Binding an exposed strand on a DUF4352 protein

How does a small protein grip a surface that is part aromatic, part charged and part bare backbone? That was the problem posed by this site on the DUF4352 domain-containing protein from Calditerrivibrio nitroreducens. One target strand displayed Y86 and Y88, with N84, N91, K70, D75 and K98 nearby. Tyrosine rings offer faces to cover, while charges and backbone groups need partners to replace the water they lose. All the structures and binding effects I describe came from computation, and none was measured in a laboratory.

The target sequence was: MKKLVYLAILVFLTGCFSSSFNYKTDKTLKQNFAYSQKAGDMVLYYNIKLTNTDKVLDINIKNVSNMFIKGLSLDITDDSGKLNKYLYIGNIKNLNSKTVSLEVDKNLSKLYIAFKYEIMPEDAFLNPDKSDNGLFEKTEKTILIIK

The starting minibinder, 81 residues long, was: MEVVGDEGRFRQRVRGDPLKVLVVRNRNDPRLFSVVILDEDDEFLAQFDVRARSFAEVERIVRRALPRYADKLEAVMRARS

Folding the sequences together gives this model.
Amino acid sequence: MKKLVYLAILVFLTGCFSSSFNYKTDKTLKQNFAYSQKAGDMVLYYNIKLTNTDKVLDINIKNVSNMFIKGLSLDITDDSGKLNKYLYIGNIKNLNSKTVSLEVDKNLSKLYIAFKYEIMPEDAFLNPDKSDNGLFEKTEKTILIIK
Amino acid sequence: MEVVGDEGRFRQRVRGDPLKVLVVRNRNDPRLFSVVILDEDDEFLAQFDVRARSFAEVERIVRRALPRYADKLEAVMRARS
Repeated sequence: MKKLVYLAILVFLTGCFSSSFNYKTDKTLKQNFAYSQKAGDMVLYYNIKLTNTDKVLDINIKNVSNMFIKGLSLDITDDSGKLNKYLYIGNIKNLNSKTVSLEVDKNLSKLYIAFKYEIMPEDAFLNPDKSDNGLFEKTEKTILIIK
Repeated sequence: MEVVGDEGRFRQRVRGDPLKVLVVRNRNDPRLFSVVILDEDDEFLAQFDVRARSFAEVERIVRRALPRYADKLEAVMRARS
């Protein structure tokens, strides 16, 4: 189990959600997720919990390709333009997943997610020589319904 | 730092550990930057926000601050292995 660590540097603004991130194996997570959404090389499994003021989303991002996903990041927006969250996820080996938690306004019904990553065979990742064989930059987009 | 669009990248060693730093400017607030600290394999070590006027200012702030967190960064690297 891995924890995400905040570094707060003299500037008073923080990404207050990164301390709650945990990475889990994917085999037990399907039992706890009511929704799914495909996004290219990935499937997102997610749940929605209401608090007094927010929706809390647990999102499991599973690599369903036979390739290695490197440097995955998410750019999360809404229809209003008020929400703009950048989340760095990192690397996801084939058939593995990573889970993030996100709090949003309880009135939101949709999230627009843009994914940016590189995709490659695992041996290209493990042996980063001078050849770029199999290395591809990709973007993907999806919409999560979060009613 | 190499800057392309709203992304900047640089490297920094902290206690001998080579780190990559990714800096992403917020689309809605041009003075707000997300800063991501990565190992050589692009695995996540930390993410935080910085307010600054430019990518260059972010780089100066981060380069000065990262050595203070060497112990925490090394603990994260050990915990994920």

The binder laid L22, V36, L38 and F44 against target Y88, and V24 and S34 against target Y86, with polar contacts around them. Each design was made from the best one so far, which I call the baseline, and compared with it.

We begin with F33Y, on the binder's fourth strand, where the phenylalanine had no lasting contact with the target. Predicted binding was essentially unchanged. The pose shifted, but the tyrosine found no partner either, so its hydroxyl apparently had little to offer.

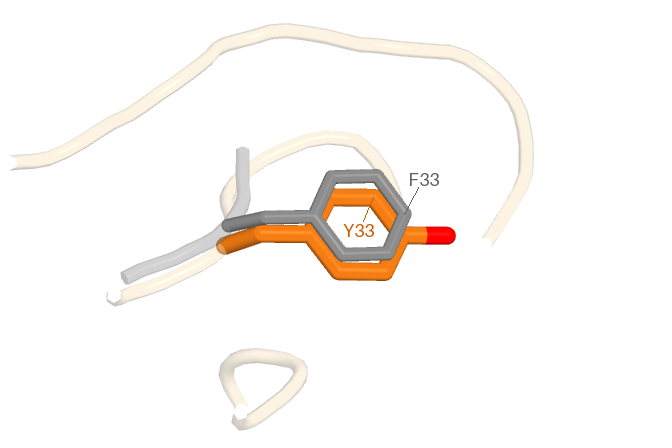
F33Y, with no target residue near enough to draw; close-ups show old side chains in gray, new ones in orange and target residues in blue. Here and below, any dashes link polar atoms that lie close in one sampled model; some don't hold up in repeat predictions, and the text doesn't count them.

Q47E+D49E changed the fifth strand. Binder Q47 had hydrogen-bonded to the backbone of target Y86 and Y88, while D49 had no steady partner. The pair was predicted to impair binding severely, and no reliable pose emerged. Glutamate lacks glutamine's hydrogen-bond donor and would bring a charge up to the backbone, a plausible cause, although D49E may have contributed.

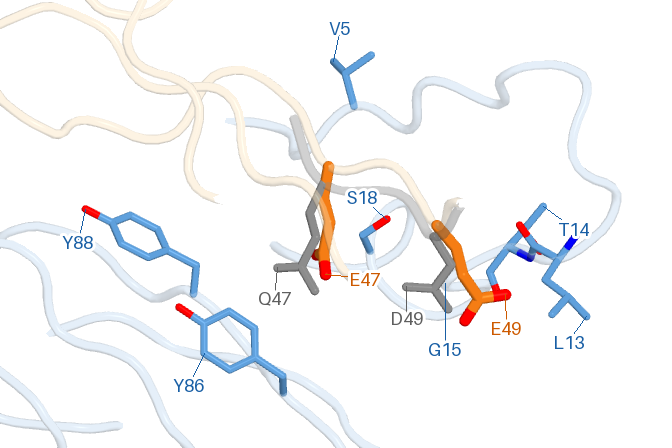
Q47E+D49E laid onto the baseline pose, near target L13, S18, Y86 and Y88.

D49S replaced that unpartnered aspartate alone. By the model, this design was about as likely to bind as the baseline. The serine only grazed target C16, suggesting that the charge at 49 mattered little.

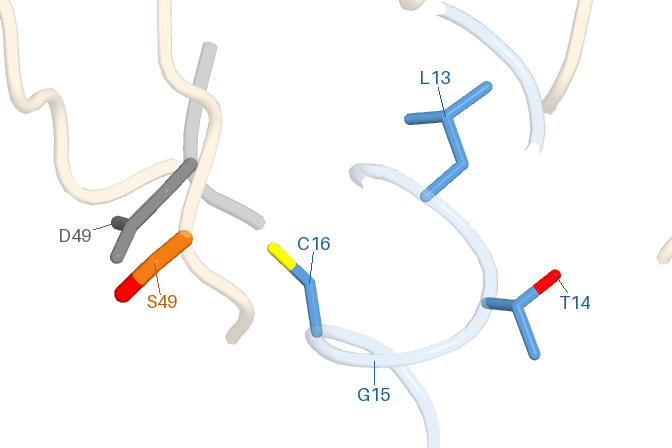
D49S beside target L13, T14, G15 and C16.

Next came S34A+D42E. Binder S34 had rested on target Y86, and D42, in a loop, had formed a salt bridge with target K70 and a backbone hydrogen bond to Y88. Predicted binding held level. Alanine still covered Y86, and glutamate kept the backbone bond but lost the salt bridge, while binder N28 settled against target N84. Either that bridge was dispensable or other changes offset its loss.

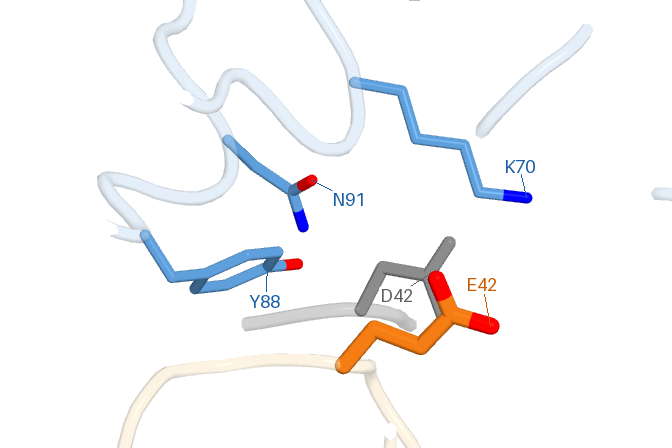
D42E with target K70, Y88 and N91.

N28D altered a binder loop residue that had hydrogen-bonded to the backbone of target G81. The model saw no real change in binding. Aspartate bonded to target N84 instead, and binder R27 lost its salt bridge to target D75. This edge of the interface seemed able to trade partners.

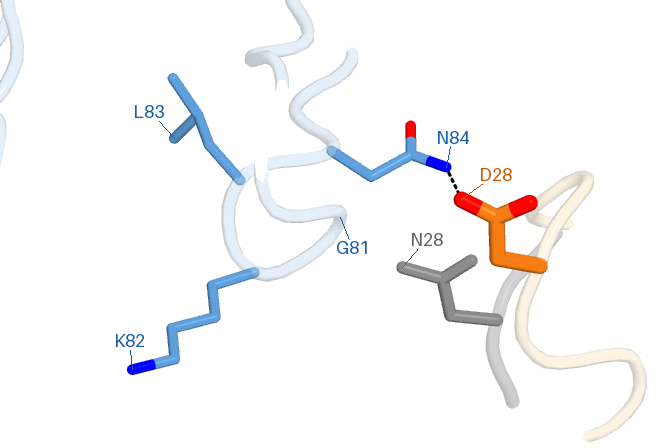
N28D near target G81, K82, L83 and N84.

V36I+D49T enlarged a fourth-strand valine that had lain against target Y88, and replaced the unpartnered D49. This design was less likely to bind, by the model. Isoleucine reached both target tyrosines and threonine brushed target C16, F17 and S18, but binder Q47 lost its bond to the Y88 backbone. Extra bulk may have displaced the strand, though either mutation could have been responsible.

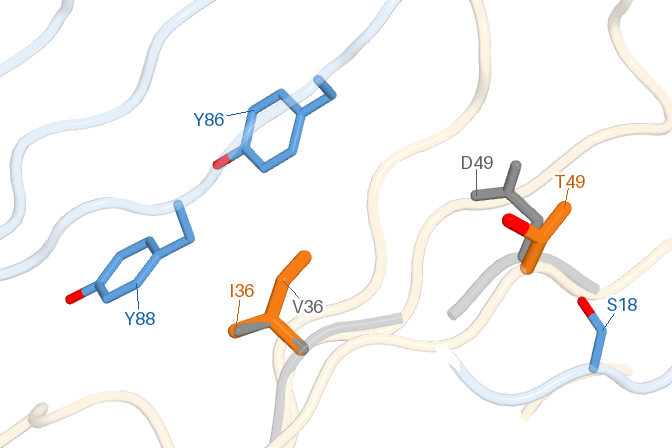
V36I+D49T with target S18, Y86 and Y88, the old binder laid onto the new pose.

E43Q took the charge off a binder loop residue that had lain against target N91, hydrogen-bonded to it and formed a salt bridge with target K98. It was predicted to diminish binding. Glutamine held no steady contact, and binder D41 and D42 lost their backbone bonds to target N91 and Y88. I infer that the charge had helped anchor the whole loop.

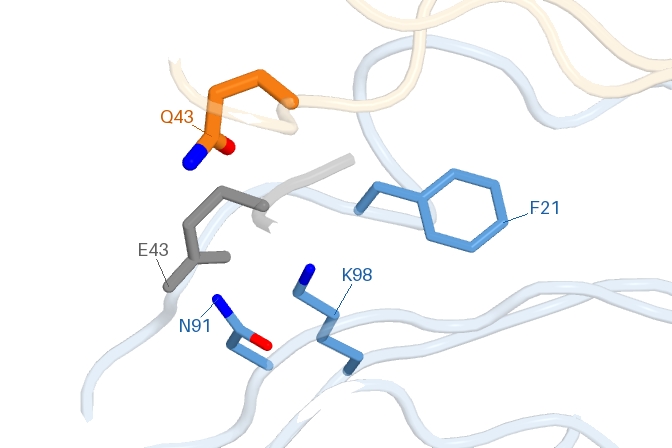
E43Q with target F21, N91 and K98.

Y69F removed a hydroxyl from the binder's first helix, where the tyrosine had made no regular target contact. Binding was predicted to stay about the same. Phenylalanine did meet target L13, but that hydrophobic contact apparently added little.

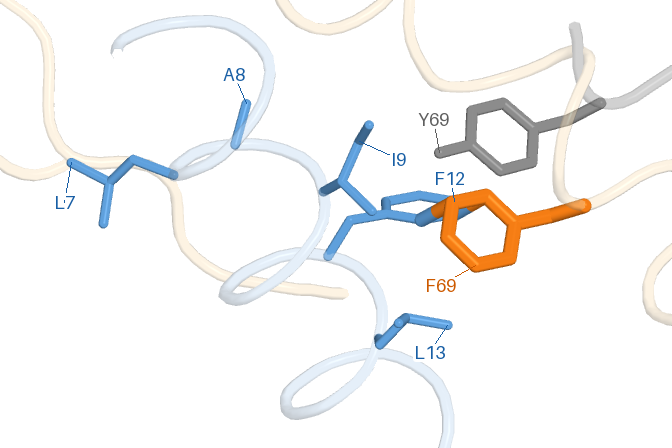
Y69F near target L7, A8, I9, F12 and L13.

L38S shortened a fourth-strand leucine that had pressed against target Y88. The model predicted that it would impair binding. Serine made no lasting contact, and binder L22 also came away from Y88. A small polar side chain probably left too much of the ring uncovered.

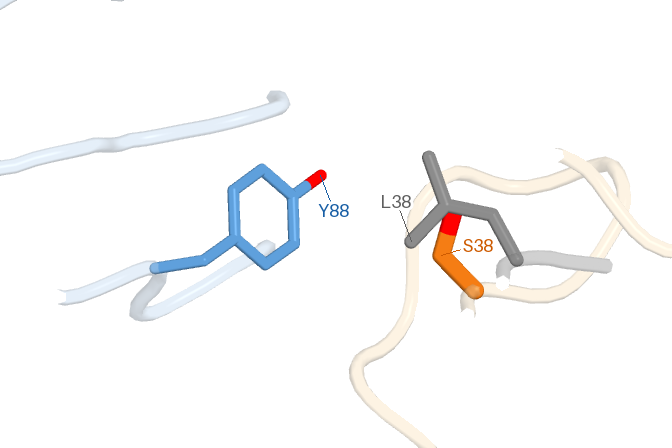
L38S beside target Y88.

N28Q+V36I lengthened both the asparagine bonded to the target G81 backbone and the valine on target Y88. The combination was predicted to diminish binding. Glutamine lay against target N84 without the G81 bond, and isoleucine again spanned Y86 and Y88. Its presence in two poorer designs cast suspicion on V36I, but it was never tested alone.

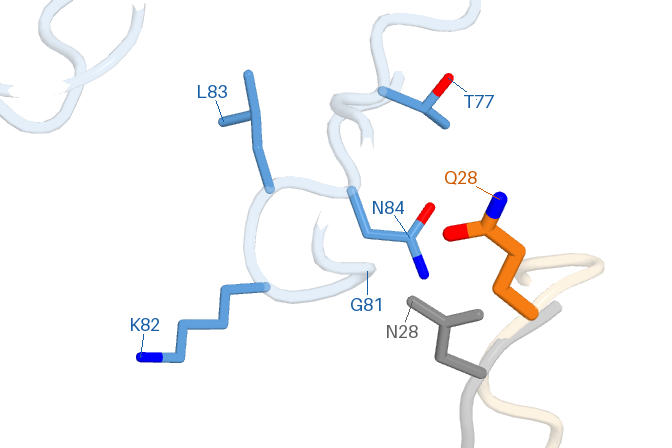
N28Q among target T77, G81, K82, L83 and N84.

E43D+Y69K shortened the acid that had engaged target N91 and K98, and put a lysine in place of the unengaged helix tyrosine. It was predicted to boost binding greatly, and both mutations entered the baseline. Aspartate kept the K98 salt bridge and the packing on N91, and now hydrogen-bonded to the N91 backbone. K69 had no steady target contact. A shorter acid may have held the loop more snugly, but the lysine could have acted indirectly, so neither can take the credit alone.

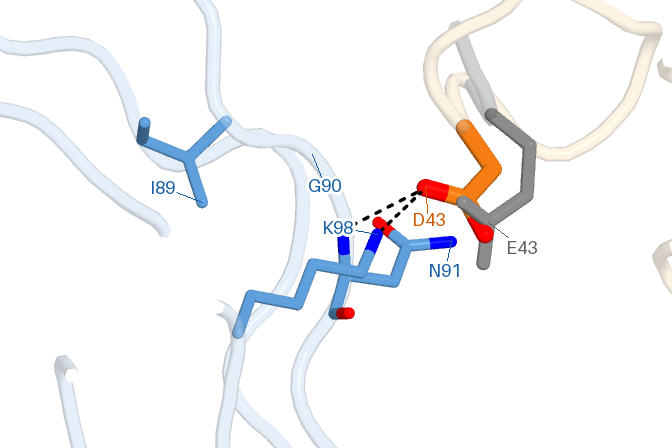
E43D with target I89, G90, N91 and K98.

On that baseline, L38K replaced the leucine on target Y88. It was predicted to improve binding and was carried forward. Lysine still lay on the ring, and binder R27 gained packing against target N84, although binder L22 left Y88 and binder E7 lost its salt bridge to target K116. Lysine's slender, flexible chain can cover an aromatic face while its charge stays in water, which may explain why it suited a place where serine had not.

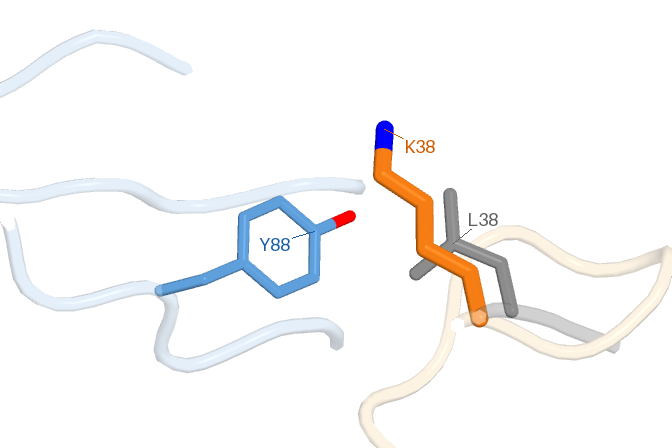
L38K beside target Y88.

V36R+F44L changed two more binder residues on target Y88; the loop residue F44 also touched target F21 in this baseline. The design was far less likely to bind, by the model, and had no trustworthy pose. Arginine may have crowded a charge into the interface, and leucine may have covered the rings less well, but the two effects could not be separated.

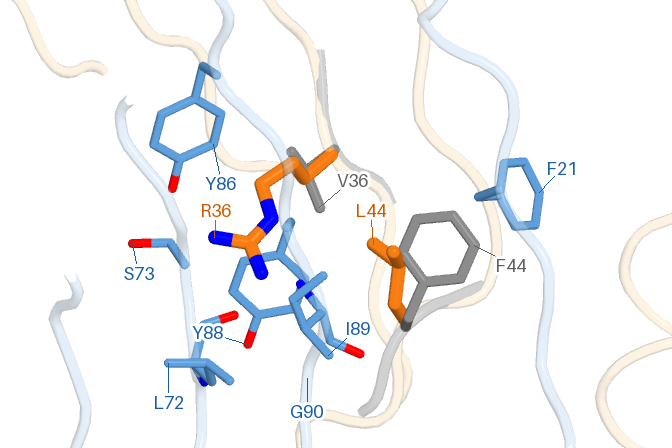
V36R+F44L laid onto the baseline pose, near target F21, L72, S73, Y86 and Y88.

K38W swapped the lysine on target Y88 for the largest aromatic side chain. Predicted binding was sharply diminished, and the model could not place the binder with confidence. Stacking two rings sounds attractive, but a broad, rigid indole probably did not fit where leucine and lysine had.

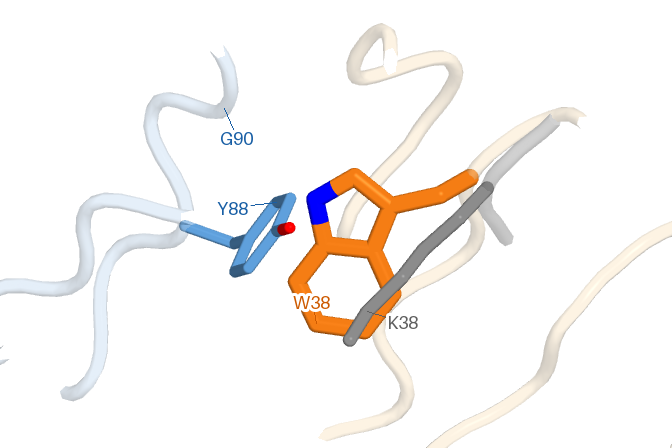
K38W laid onto the baseline pose, beside target Y88 and G90.

N26H+K38I changed that same lysine and a binder loop asparagine, which in the baseline nestled against target N84 and hydrogen-bonded to its side chain and backbone. The pair was predicted to impair binding. Histidine scarcely reached N84, and binder R27 lost its packing there, though N28 gained some. Isoleucine stayed on Y88, and the binder's L22 and E7 contacts returned. Losing the N84 bonds was a plausible cost, but so was giving up lysine for a branched side chain.

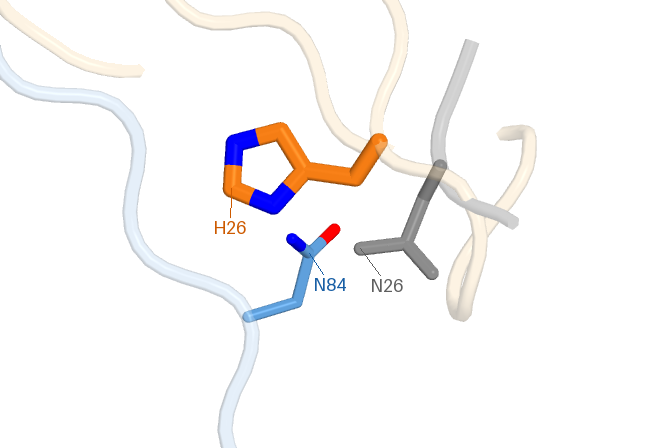
N26H beside target N84.

F44R replaced the binder phenylalanine that had touched target F21 and Y88. The model made this design much less likely to bind and offered no dependable pose. As the only mutation, it suggested that this aromatic pocket poorly tolerated a charged group in place of a ring.

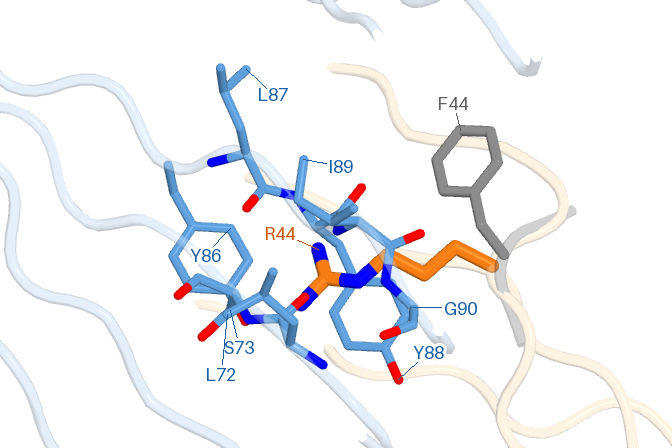
F44R laid onto the baseline pose, near target L72, S73 and Y86 through G90.

V36Y put an aromatic ring where the binder's valine had met target Y88. It was predicted to impair binding drastically, leaving no credible pose. Every larger residue tried at 36 had appeared in a poorer design, and this single mutation gave the clearest hint that space there was tight.

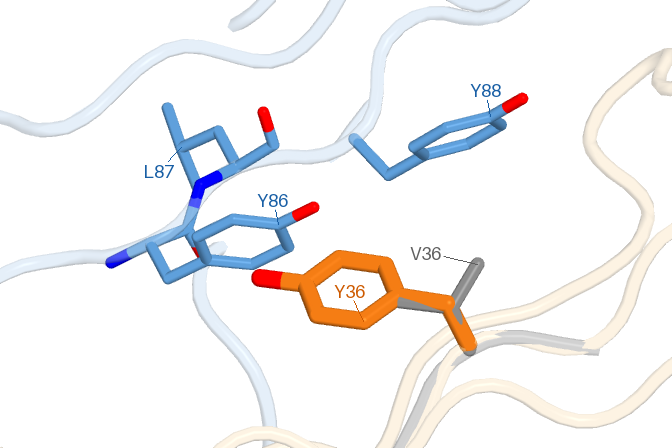
V36Y laid onto the baseline pose, beside target Y86, L87 and Y88.

The best design overall carried L38K+E43D+Y69K. It had a confidently modelled interface and was far more likely to bind than the start, by the model.

Its sequence was: MEVVGDEGRFRQRVRGDPLKVLVVRNRNDPRLFSVVIKDEDDDFLAQFDVRARSFAEVERIVRRALPRKADKLEAVMRARS

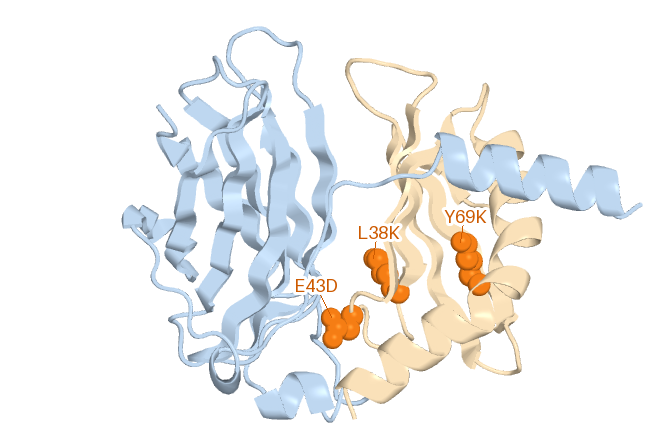
The final complex, with the target in pale blue, the binder in pale orange and side chains differing from the start as orange spheres.

So what did this target want? The predictions favored closely fitted cover for its Y88: a small valine at binder position 36, phenylalanine at 44, and a long, slender side chain at 38, where lysine did best. Binder V24 and a small residue at 34 covered target Y86.

Around that core, they favored an acid at binder 43 facing target N91 and K98, with aspartate, accompanied by K69, in the best design. They also favored keeping binder Q47 against the target backbone and N26 against target N84, although both were changed only in pairs. Binder positions 28, 33 and 49 each tolerated a modest substitution.

The predictions argued against bulk at 36, serine or tryptophan at 38, arginine at 44 and loss of the charge at 43. Touching more of the target was not enough; the favored side chains fitted the rings and kept the loop beside them anchored.